User: What is the target?

Model: It is a bacterial toxin of the RelE/ParE family, from a type II toxin-antitoxin system.

User: Here are the toxin and the starting nanobody.

Target: MKLLVTTTPEADAQIRTIDDWWRENRRASPDLFLDELSNAFEILARAPEIGRPYRRSPVHGTRRLLLRATRHHVYYVPGEHEVRVLAVWHGERGVGPPLMAK

Nanobody: QVQLVESGGGLVQAGGSLRLSCAASRSIYGFVFVGWYRQAPGKQRELVADITKDGIPYYADSVKGRFTIARDNAKNTAYLQMNSLKPEDTAVYYCNALDLRAPTPRLWGQGTQVTVSS

The two are predicted to dock like this:
């Protein structure tokens, strides 16, 4: 069974910001971030358990998947019929993403 | 803004065929998924088929072997060939795409009625 992958407005904004930065600052591989993220979304749609539990989230059931090439994490909640992506966040920042229980 | 324009629905007898089209107003090359959901009266919307940017198709078990999905990046169009149609395939079919560069990444078409008479 394949789940619908959805994104919050916050995740949408983060994705655009990271992609703009990547294309501007990594000209040798300008599409790498979106390509890696796209592949991750394909995997999450069919295997949402692949990420690790992320217990520091105020949102129950949050999991985290590492994007190895670009060193970002995808924060998401698997549901019965969808996977809801809450954030995309650089793994080397000292503070985790601003996740909301809403 | 990206728009998805659907066509190809209609009324057909059981065992018949229809081909749905979903034309995008911009390149579909970067779409993570493009495909169709369907919704019958009183039921939840369900994924029928989609195809990844790399051309890997997915089919719901209820349509495997009867439906074929394809994308034509040169024409910015996805196609759903529906063969051996059954009355239980009767639904509104919605083209759907995920475009990570769009301000609202999840895109839906207007819906196309498919009615299969017994």
């Amino acid at each position: 069974m394949k789940l619908l992958v959805t994104t919050t407005p916050e995740a949408d904004a983060q994705i655009r910001t990271i992609d703009d930065w990547w294309r501007e600052n990594r000209r040798a591989s300008p599409d790498l971030f979106l390509d890696e993220l796209s592949n991750a979304f394909e995997i999450l749609a069919r295997a949402p358990e692949i990420g690790r539990p992320y217990r520091r989230s105020p949102v129950h059931g949050t999991r985290r998947l590492l994007l190895r090439a670009t060193r970002h994490h995808v924060y998401y909640v698997p549901g019965e019929h969808e996977v809801r992506v809450l954030a995309v966040w650089h793994g080397e920042r000292g503070v985790g993403p601003p996740l909301m229980a809403k | 803004q990206v728009q998805l324009v659907e066509s190809g629905g209609g009324l057909v007898q059981a065992g018949g065929s229809l081909r749905l089209s979903c034309a995008a107003s911009r390149s579909i090359y970067g779409f993570v998924f493009v495909g169709w959901y369907r919704q019958a009266p009183g039921k939840q919307r369900e994924l029928v088929a989609d195809i990844t940017k790399d051309g890997i198709p997915y089919y719901a078990d209820s349509v495997k072997g009867r439906f074929t999905i394809a994308r034509d990046n040169a024409k910015n169009t996805a196609y759903l060939q529906m063969n051996s149609l059954k009355p239980e395939d009767t639904a509104v079919y919605y083209c759907n795409a995920l475009d990570l560069r769009a301000p609202t990444p999840r895109l839906w078409g207007q819906g196309t009625q498919v009615t299969v008479s017994s």

Where is the site?

Model: It spans the toxin's N-terminal strand, around K2 to T7, and helical residues between D12 and R46. Hydrophobic side chains such as I15, L34, L37 and F41 lie among charged ones such as D19, D35 and E42. Numbering is sequential along each chain, without an antibody scheme. Every structure and outcome here is computed, and none is measured.

User: With the starting nanobody as the working design, what does R106W do?

Model: R106, in CDR3, rests against target L4 and hydrogen-bonds to the backbone of target V5. The mutant is predicted to bind much more weakly, and no reliable pose emerges. Tryptophan may be too bulky beside this strand.

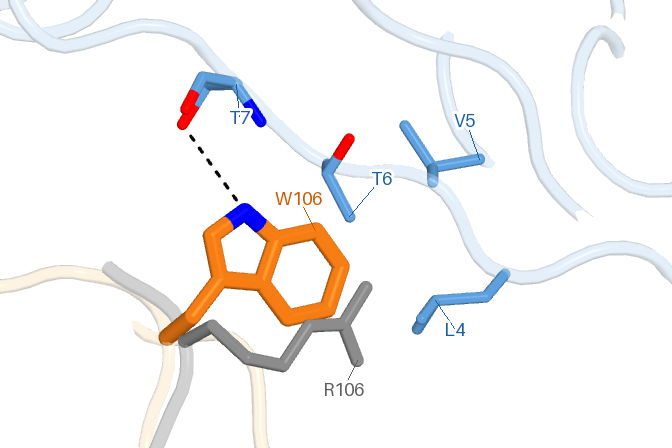
R106W near target L4, V5, T6 and T7, with the old side chain gray, the new one orange and target residues blue. Only one of the repeated predictions is pictured each time, with dashes for its possible hydrogen bonds; the text follows the consensus of the predictions, so the two can differ.

User: What about Y58T+P103A?

Model: Y58 in CDR2 lies against target K2, while P103 in CDR3 grazes target D12 and R16. The calculation disfavors the pair. T58 still touches K2 and adds a hydrogen bond to target R46, and the A103 backbone bonds to R16. Losing the aromatic ring might outweigh these gains, but neither swap is tested alone.

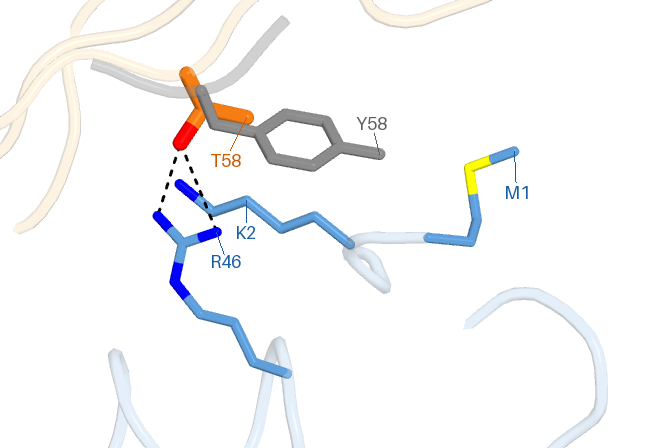
Y58T with target M1, K2 and R46.

User: And R101W?

Model: This CDR3 arginine forms a salt bridge with target D19 and touches target L34 and R23, despite the latter's like charge. The swap is expected to hurt badly. The nanobody adopts a different pose, with W101 against target L4 and V5 and bonded to the V5 backbone. Losing the charge pair probably helps dislodge the loop.

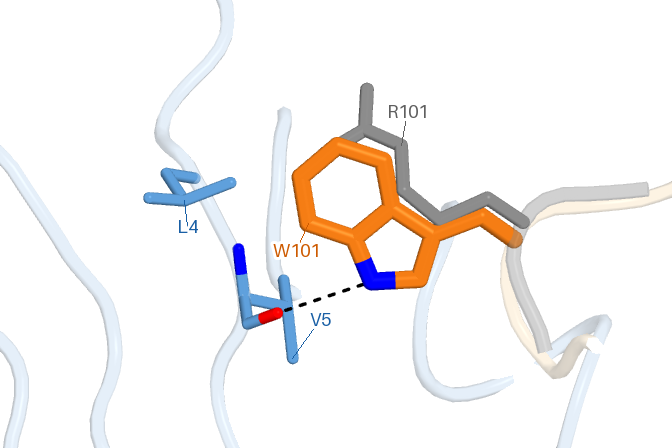
R101W beside target L4 and V5, with the old binder laid onto the new pose.

User: How does F33Y+L98F fare?

Model: F33 in CDR1 contacts target K2 and E42, and L98 in CDR3 contacts target F41. Together the swaps are computed to be unfavorable. Y33 keeps only K2, and the nanobody's framework L47 loses K2, although F98 adds target V5 and binder R101 gains a salt bridge to target D31. Either larger side chain could be crowding the interface.

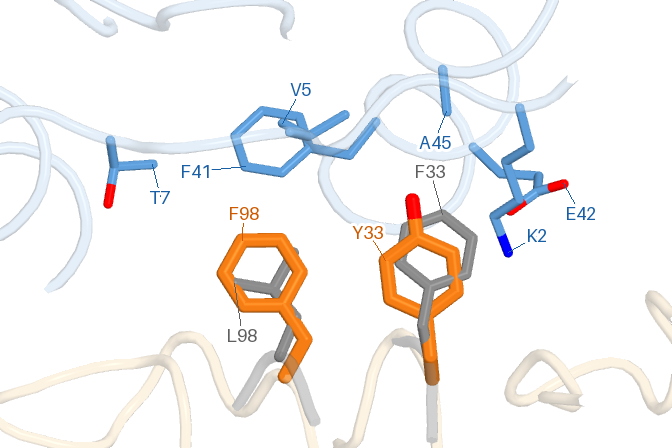
F33Y+L98F among target K2, V5, T7, F41, E42 and A45.

User: What happens with R101T?

Model: It replaces the arginine that pairs with target D19 and leans on R23 and L34. Predicted binding is far weaker. The pose shifts, and T101 only brushes L34. Threonine seems to lack both the reach and the charge for D19.

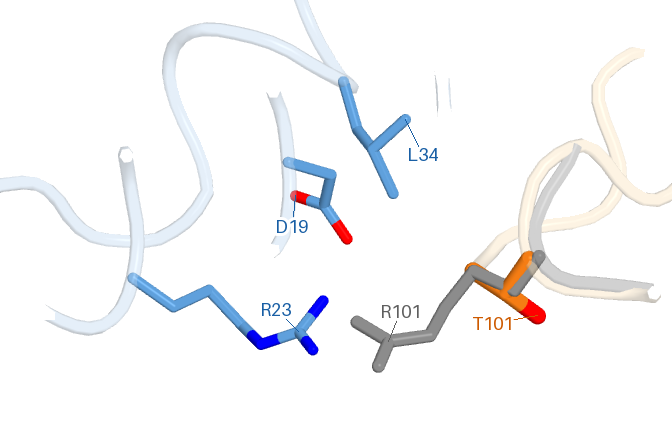
R101T with target D19, R23 and L34.

User: What does D50Y do?

Model: D50 in CDR2 sits against target K2 and forms a salt bridge with it. The calculation strongly disfavors the mutant and finds no dependable pose. A large neutral ring cannot make that bridge and may also crowd the lysine.

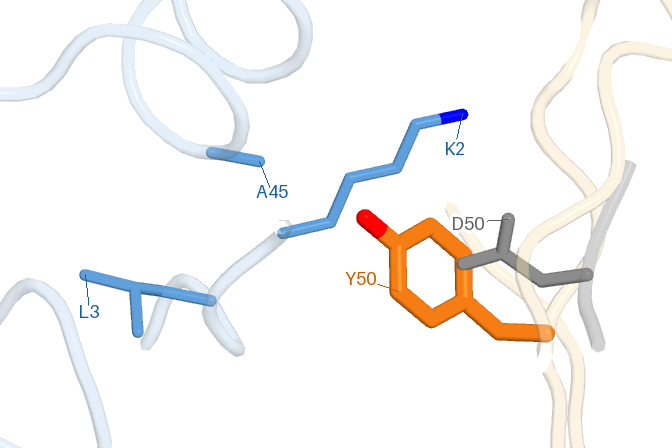
D50Y near target K2, L3 and A45.

User: And D50E+R106K?

Model: Both keep their charge, D50 being the partner of target K2 and R106 the contact to target L4 and V5. The pair is computed to be highly unfavorable, with no trustworthy pose. Charge alone appears insufficient at one or both positions, perhaps because length and hydrogen-bond geometry matter.

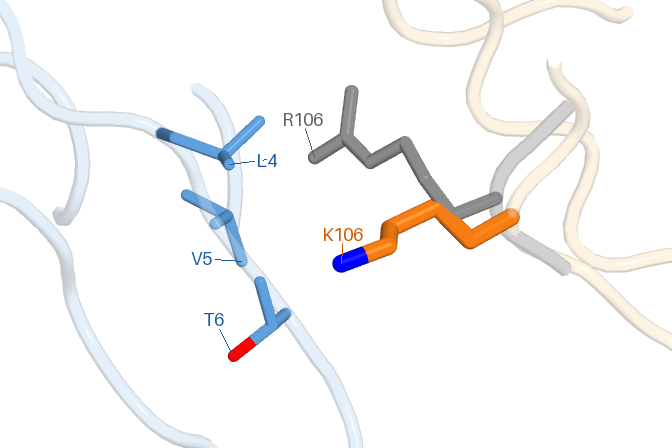
R106K beside target L4, V5 and T6.

User: What about K53Q?

Model: K53 in CDR2 forms a salt bridge with target D35. The mutant is predicted to bind much more weakly. Q53 makes only glancing contact with target D35 and S38, which suggests that a neutral amide is a poor substitute for a positive charge on this acidic helix face.

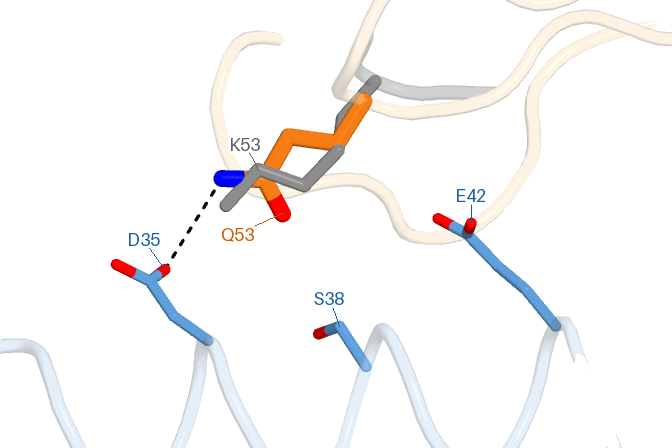
K53Q with target D35, S38 and E42.

User: How about R106H?

Model: This again changes the arginine lying on target L4 and bonded to the V5 backbone. Predicted binding is essentially unchanged, and the working design stays as it is. H106 preserves both interactions, though binder R101 loses contact with target R23. Since histidine is mostly neutral and smaller than tryptophan, fit and hydrogen bonding probably matter more here than charge.

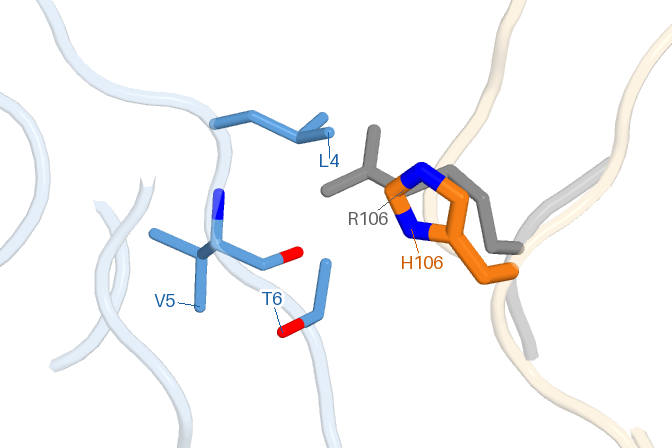
R106H beside target L4, V5 and T6.

User: What does N96R do?

Model: N96, at the base of CDR3, only skims target L4. The swap is expected to hurt a great deal. The pose shifts, and R96 takes over the L4 contact and the V5 backbone bond, while binder R106 loses both and binder R101 leaves target R23. The new arginine seems to compete for a place already filled.

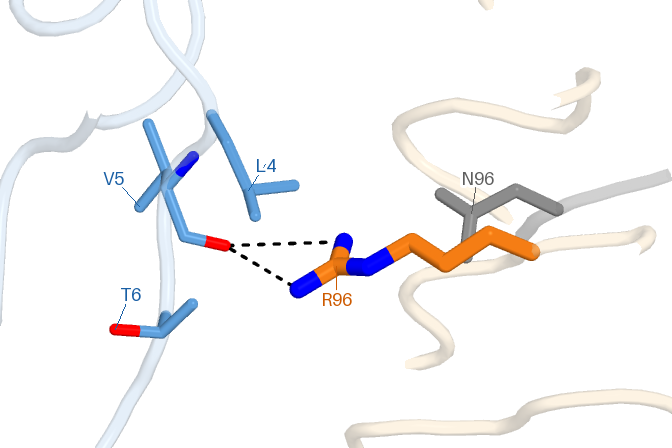
N96R near target L4, V5 and T6.

User: And P57T+P103V?

Model: P57 in CDR2 has no consistent target contact, and P103 lightly touches target D12 and R16. The calculation favors this mutant, which becomes the working design. T57 grazes target R46, the V103 backbone hydrogen-bonds to R16, and binder R101 adds a salt bridge to target D31. Removing prolines may let the loops settle better. However, both new bonds also appear in disfavored mutants, so they don't explain the gain by themselves, and neither swap can take sole credit.

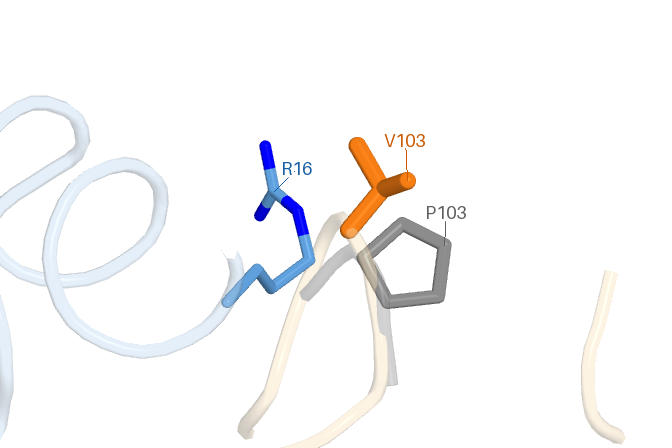
P103V next to target R16.

User: On that background, what does K53I+A102G do?

Model: K53 pairs with target D35 and now also rests on S38, while A102 in CDR3 brushes target R16. Binding is predicted to be far weaker, and no pose is convincing. Losing the lysine's charge would fit the K53Q result, though glycine could also loosen CDR3.

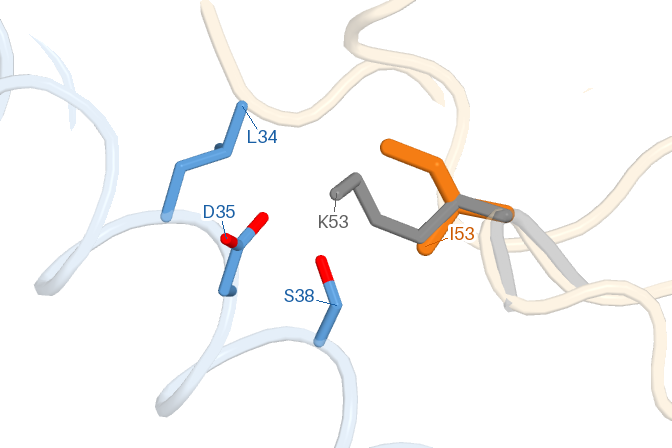
K53I near target L34, D35 and S38, with the mutant laid onto the earlier design's pose.

User: What about R101Y?

Model: In the working design, R101 bridges target D19 and D31 and contacts R23 and L34. Tyrosine is strongly disfavored by the calculation, leaving the pose uncertain. Like tryptophan and threonine, it offers no positive charge, the likely requirement near these aspartates.

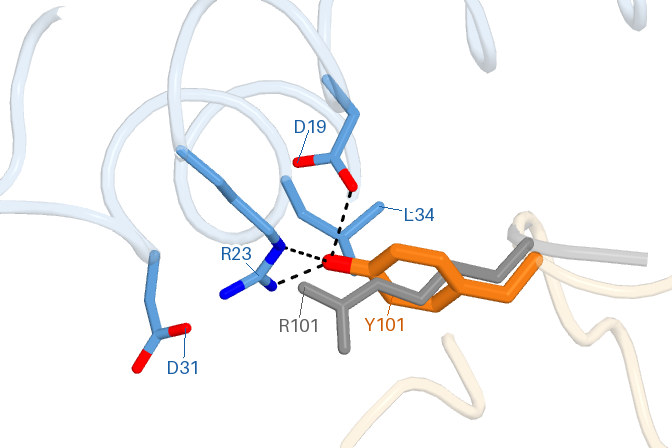
R101Y with target D19, R23, D31 and L34.

User: How does F33Y+K53N fare?

Model: F33 now touches target K2, V5, F41 and E42, and K53 meets target D35 and S38. The pair is computed to be very unfavorable, with no reliable placement. The lost charge might be enough to account for this. A hydroxyl could also suit the partly hydrophobic surroundings of F33 poorly, but F33Y is never seen alone.

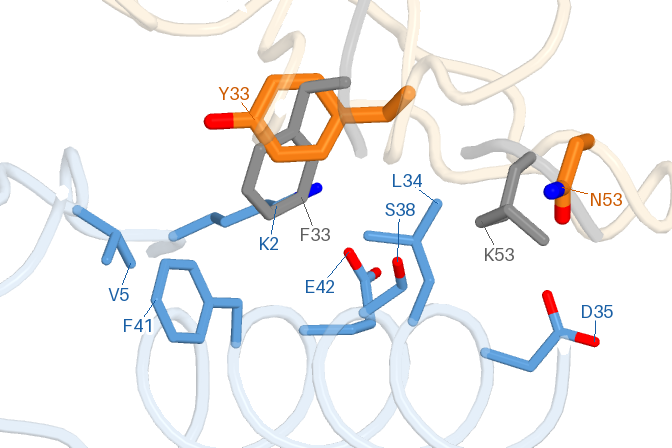
F33Y+K53N among target K2, V5, L34, D35, S38, F41 and E42.

User: And A102Y?

Model: A102 has just its light contact with target R16. The swap is expected to hurt severely. Y102 finds no lasting target contact, binder R101 loses its bridge to target D19, and binder V103 loses its bond to R16. The large ring probably reshapes the loop and pulls its neighbors out of position.

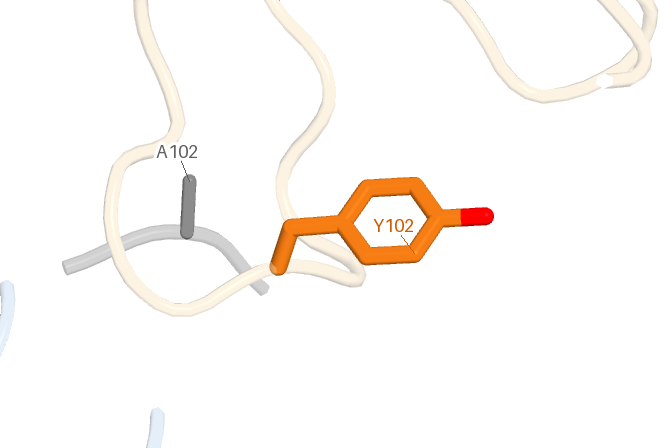
A102Y, with no target residue close enough to be drawn.

User: What happens with G30N+L100G?

Model: G30 in CDR1 skims target L34, and L100 in CDR3 nestles among target I15, L34, L37 and F41. The mutant is predicted to bind far more weakly and has no credible pose. Glycine would leave that hydrophobic patch unfilled, a plausible cause, although the effect of N30 cannot be separated out.

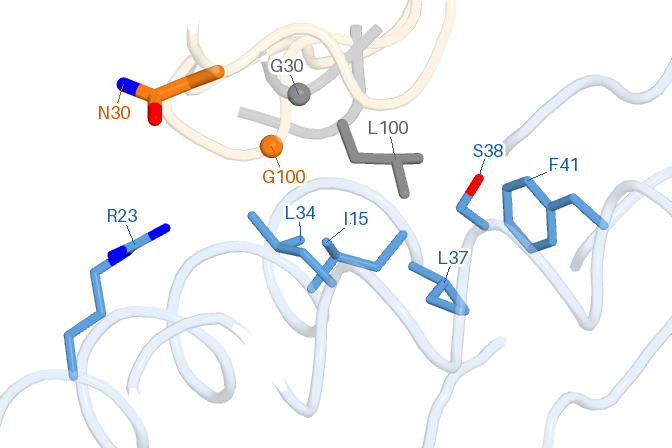
G30N+L100G with target I15, R23, L34, L37, S38 and F41.

User: What about T52D+P105L?

Model: T52 in CDR2 contacts target E42, and P105 in CDR3 contacts target D12. The calculation is about neutral on this pair, and it is not carried forward. D52 puts a like charge beside E42, while L105 keeps D12 and adds a backbone hydrogen bond to it. Binder K53 trades target D35 for contact with E42 and a hydrogen bond to N39. Binder F33 gains target A45, but binder L47 and L100 lose target K2 and I15, respectively. The gains and losses may roughly cancel.

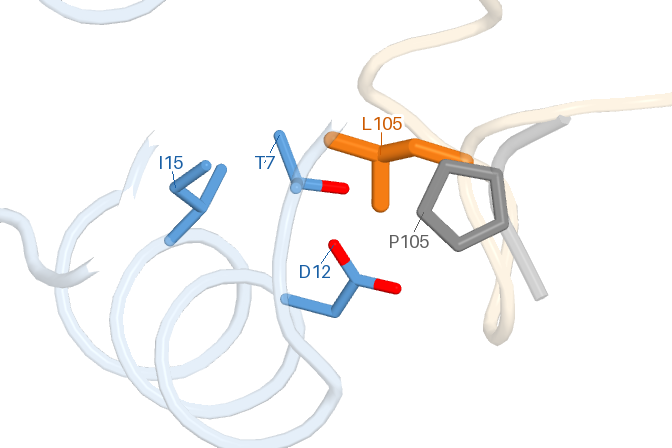
P105L near target T7, D12 and I15.

User: And D54S+L100D?

Model: D54 in CDR2 hardly reaches target N39, whereas L100 sits among target I15, L34, L37 and F41. The combination is computed to be strongly unfavorable, and no dependable pose results. Burying a carboxylate among hydrophobic residues is costly, so D100 is the likelier cause, though it is not isolated.

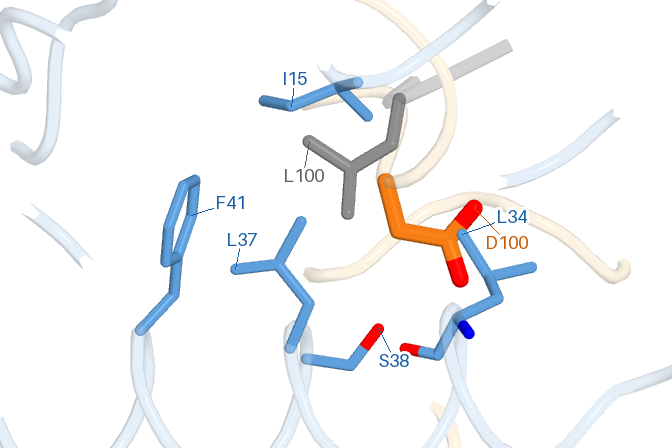
L100D among target I15, L34, L37, S38 and F41, with the mutant laid onto the earlier design's pose.

User: What does G30S do?

Model: G30 makes only faint contact with target L34. The mutant is predicted to bind much more tightly and becomes the working design. S30 now rests against L34, binder L98 gains target V5, and binder L100 gains target S38, while binder L47 loses target K2. Serine may fill a small gap and restrain a flexible CDR1, letting nearby residues seat more closely.

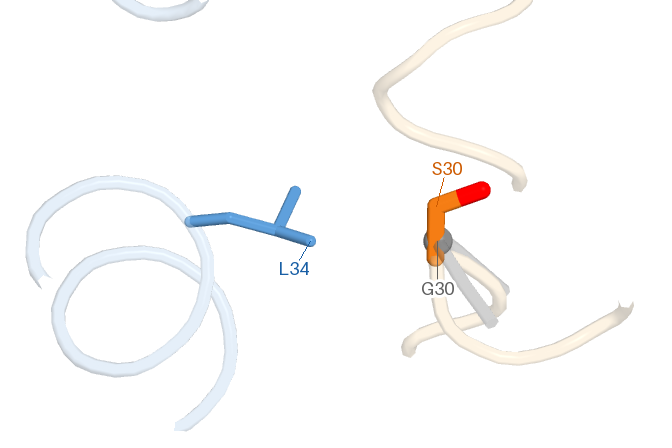
G30S next to target L34.

User: Which design comes out best overall?

Model: The one carrying G30S+P57T+P103V. It is predicted to bind much more tightly than the starting nanobody, and its interface is modelled with confidence.

Final design: QVQLVESGGGLVQAGGSLRLSCAASRSIYSFVFVGWYRQAPGKQRELVADITKDGITYYADSVKGRFTIARDNAKNTAYLQMNSLKPEDTAVYYCNALDLRAVTPRLWGQGTQVTVSS

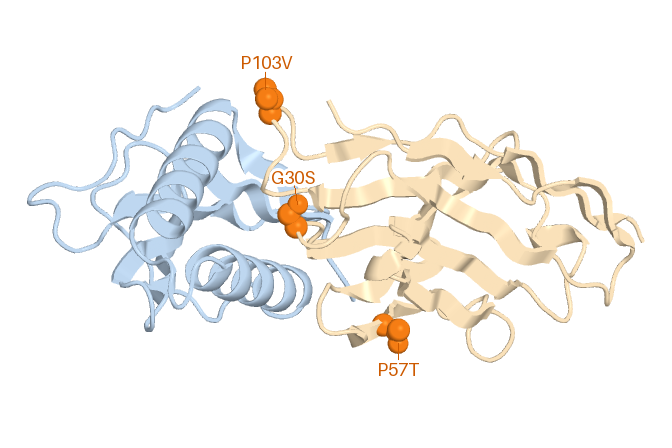
The final complex, with the target pale blue, the binder pale orange and side chains that differ from the start as orange spheres.

User: So what does this target want from a binder?

Model: The predictions favor a hydrophobic center surrounded by matched charges. Binder L100 covers target I15, L34, L37, S38 and F41, with binder L98 and F33 meeting target V5 and F41. Around them, the favored partners are binder D50 for target K2, binder K53 for target D35, and binder R101 for target D19 and D31. At binder position 106, arginine or histidine can lie on target L4 and bond to the V5 backbone.

At the edges, the calculation prefers serine to glycine at binder position 30, beside target L34, and favors T57 and V103 together over the two prolines. Neighboring binder Y29 contacts target D31, L34 and D35 in the final model, but its contribution is untested.

The predictions argue against removing the charge at binder positions 50, 53 or 101, and against bulky replacements such as arginine at 96, tyrosine at 102 or tryptophan at 106. On the evidence of paired swaps only, they also discourage glycine or aspartate at 100 and tyrosine at 33. A new contact is not expected to help when it displaces one that already holds the nanobody in place.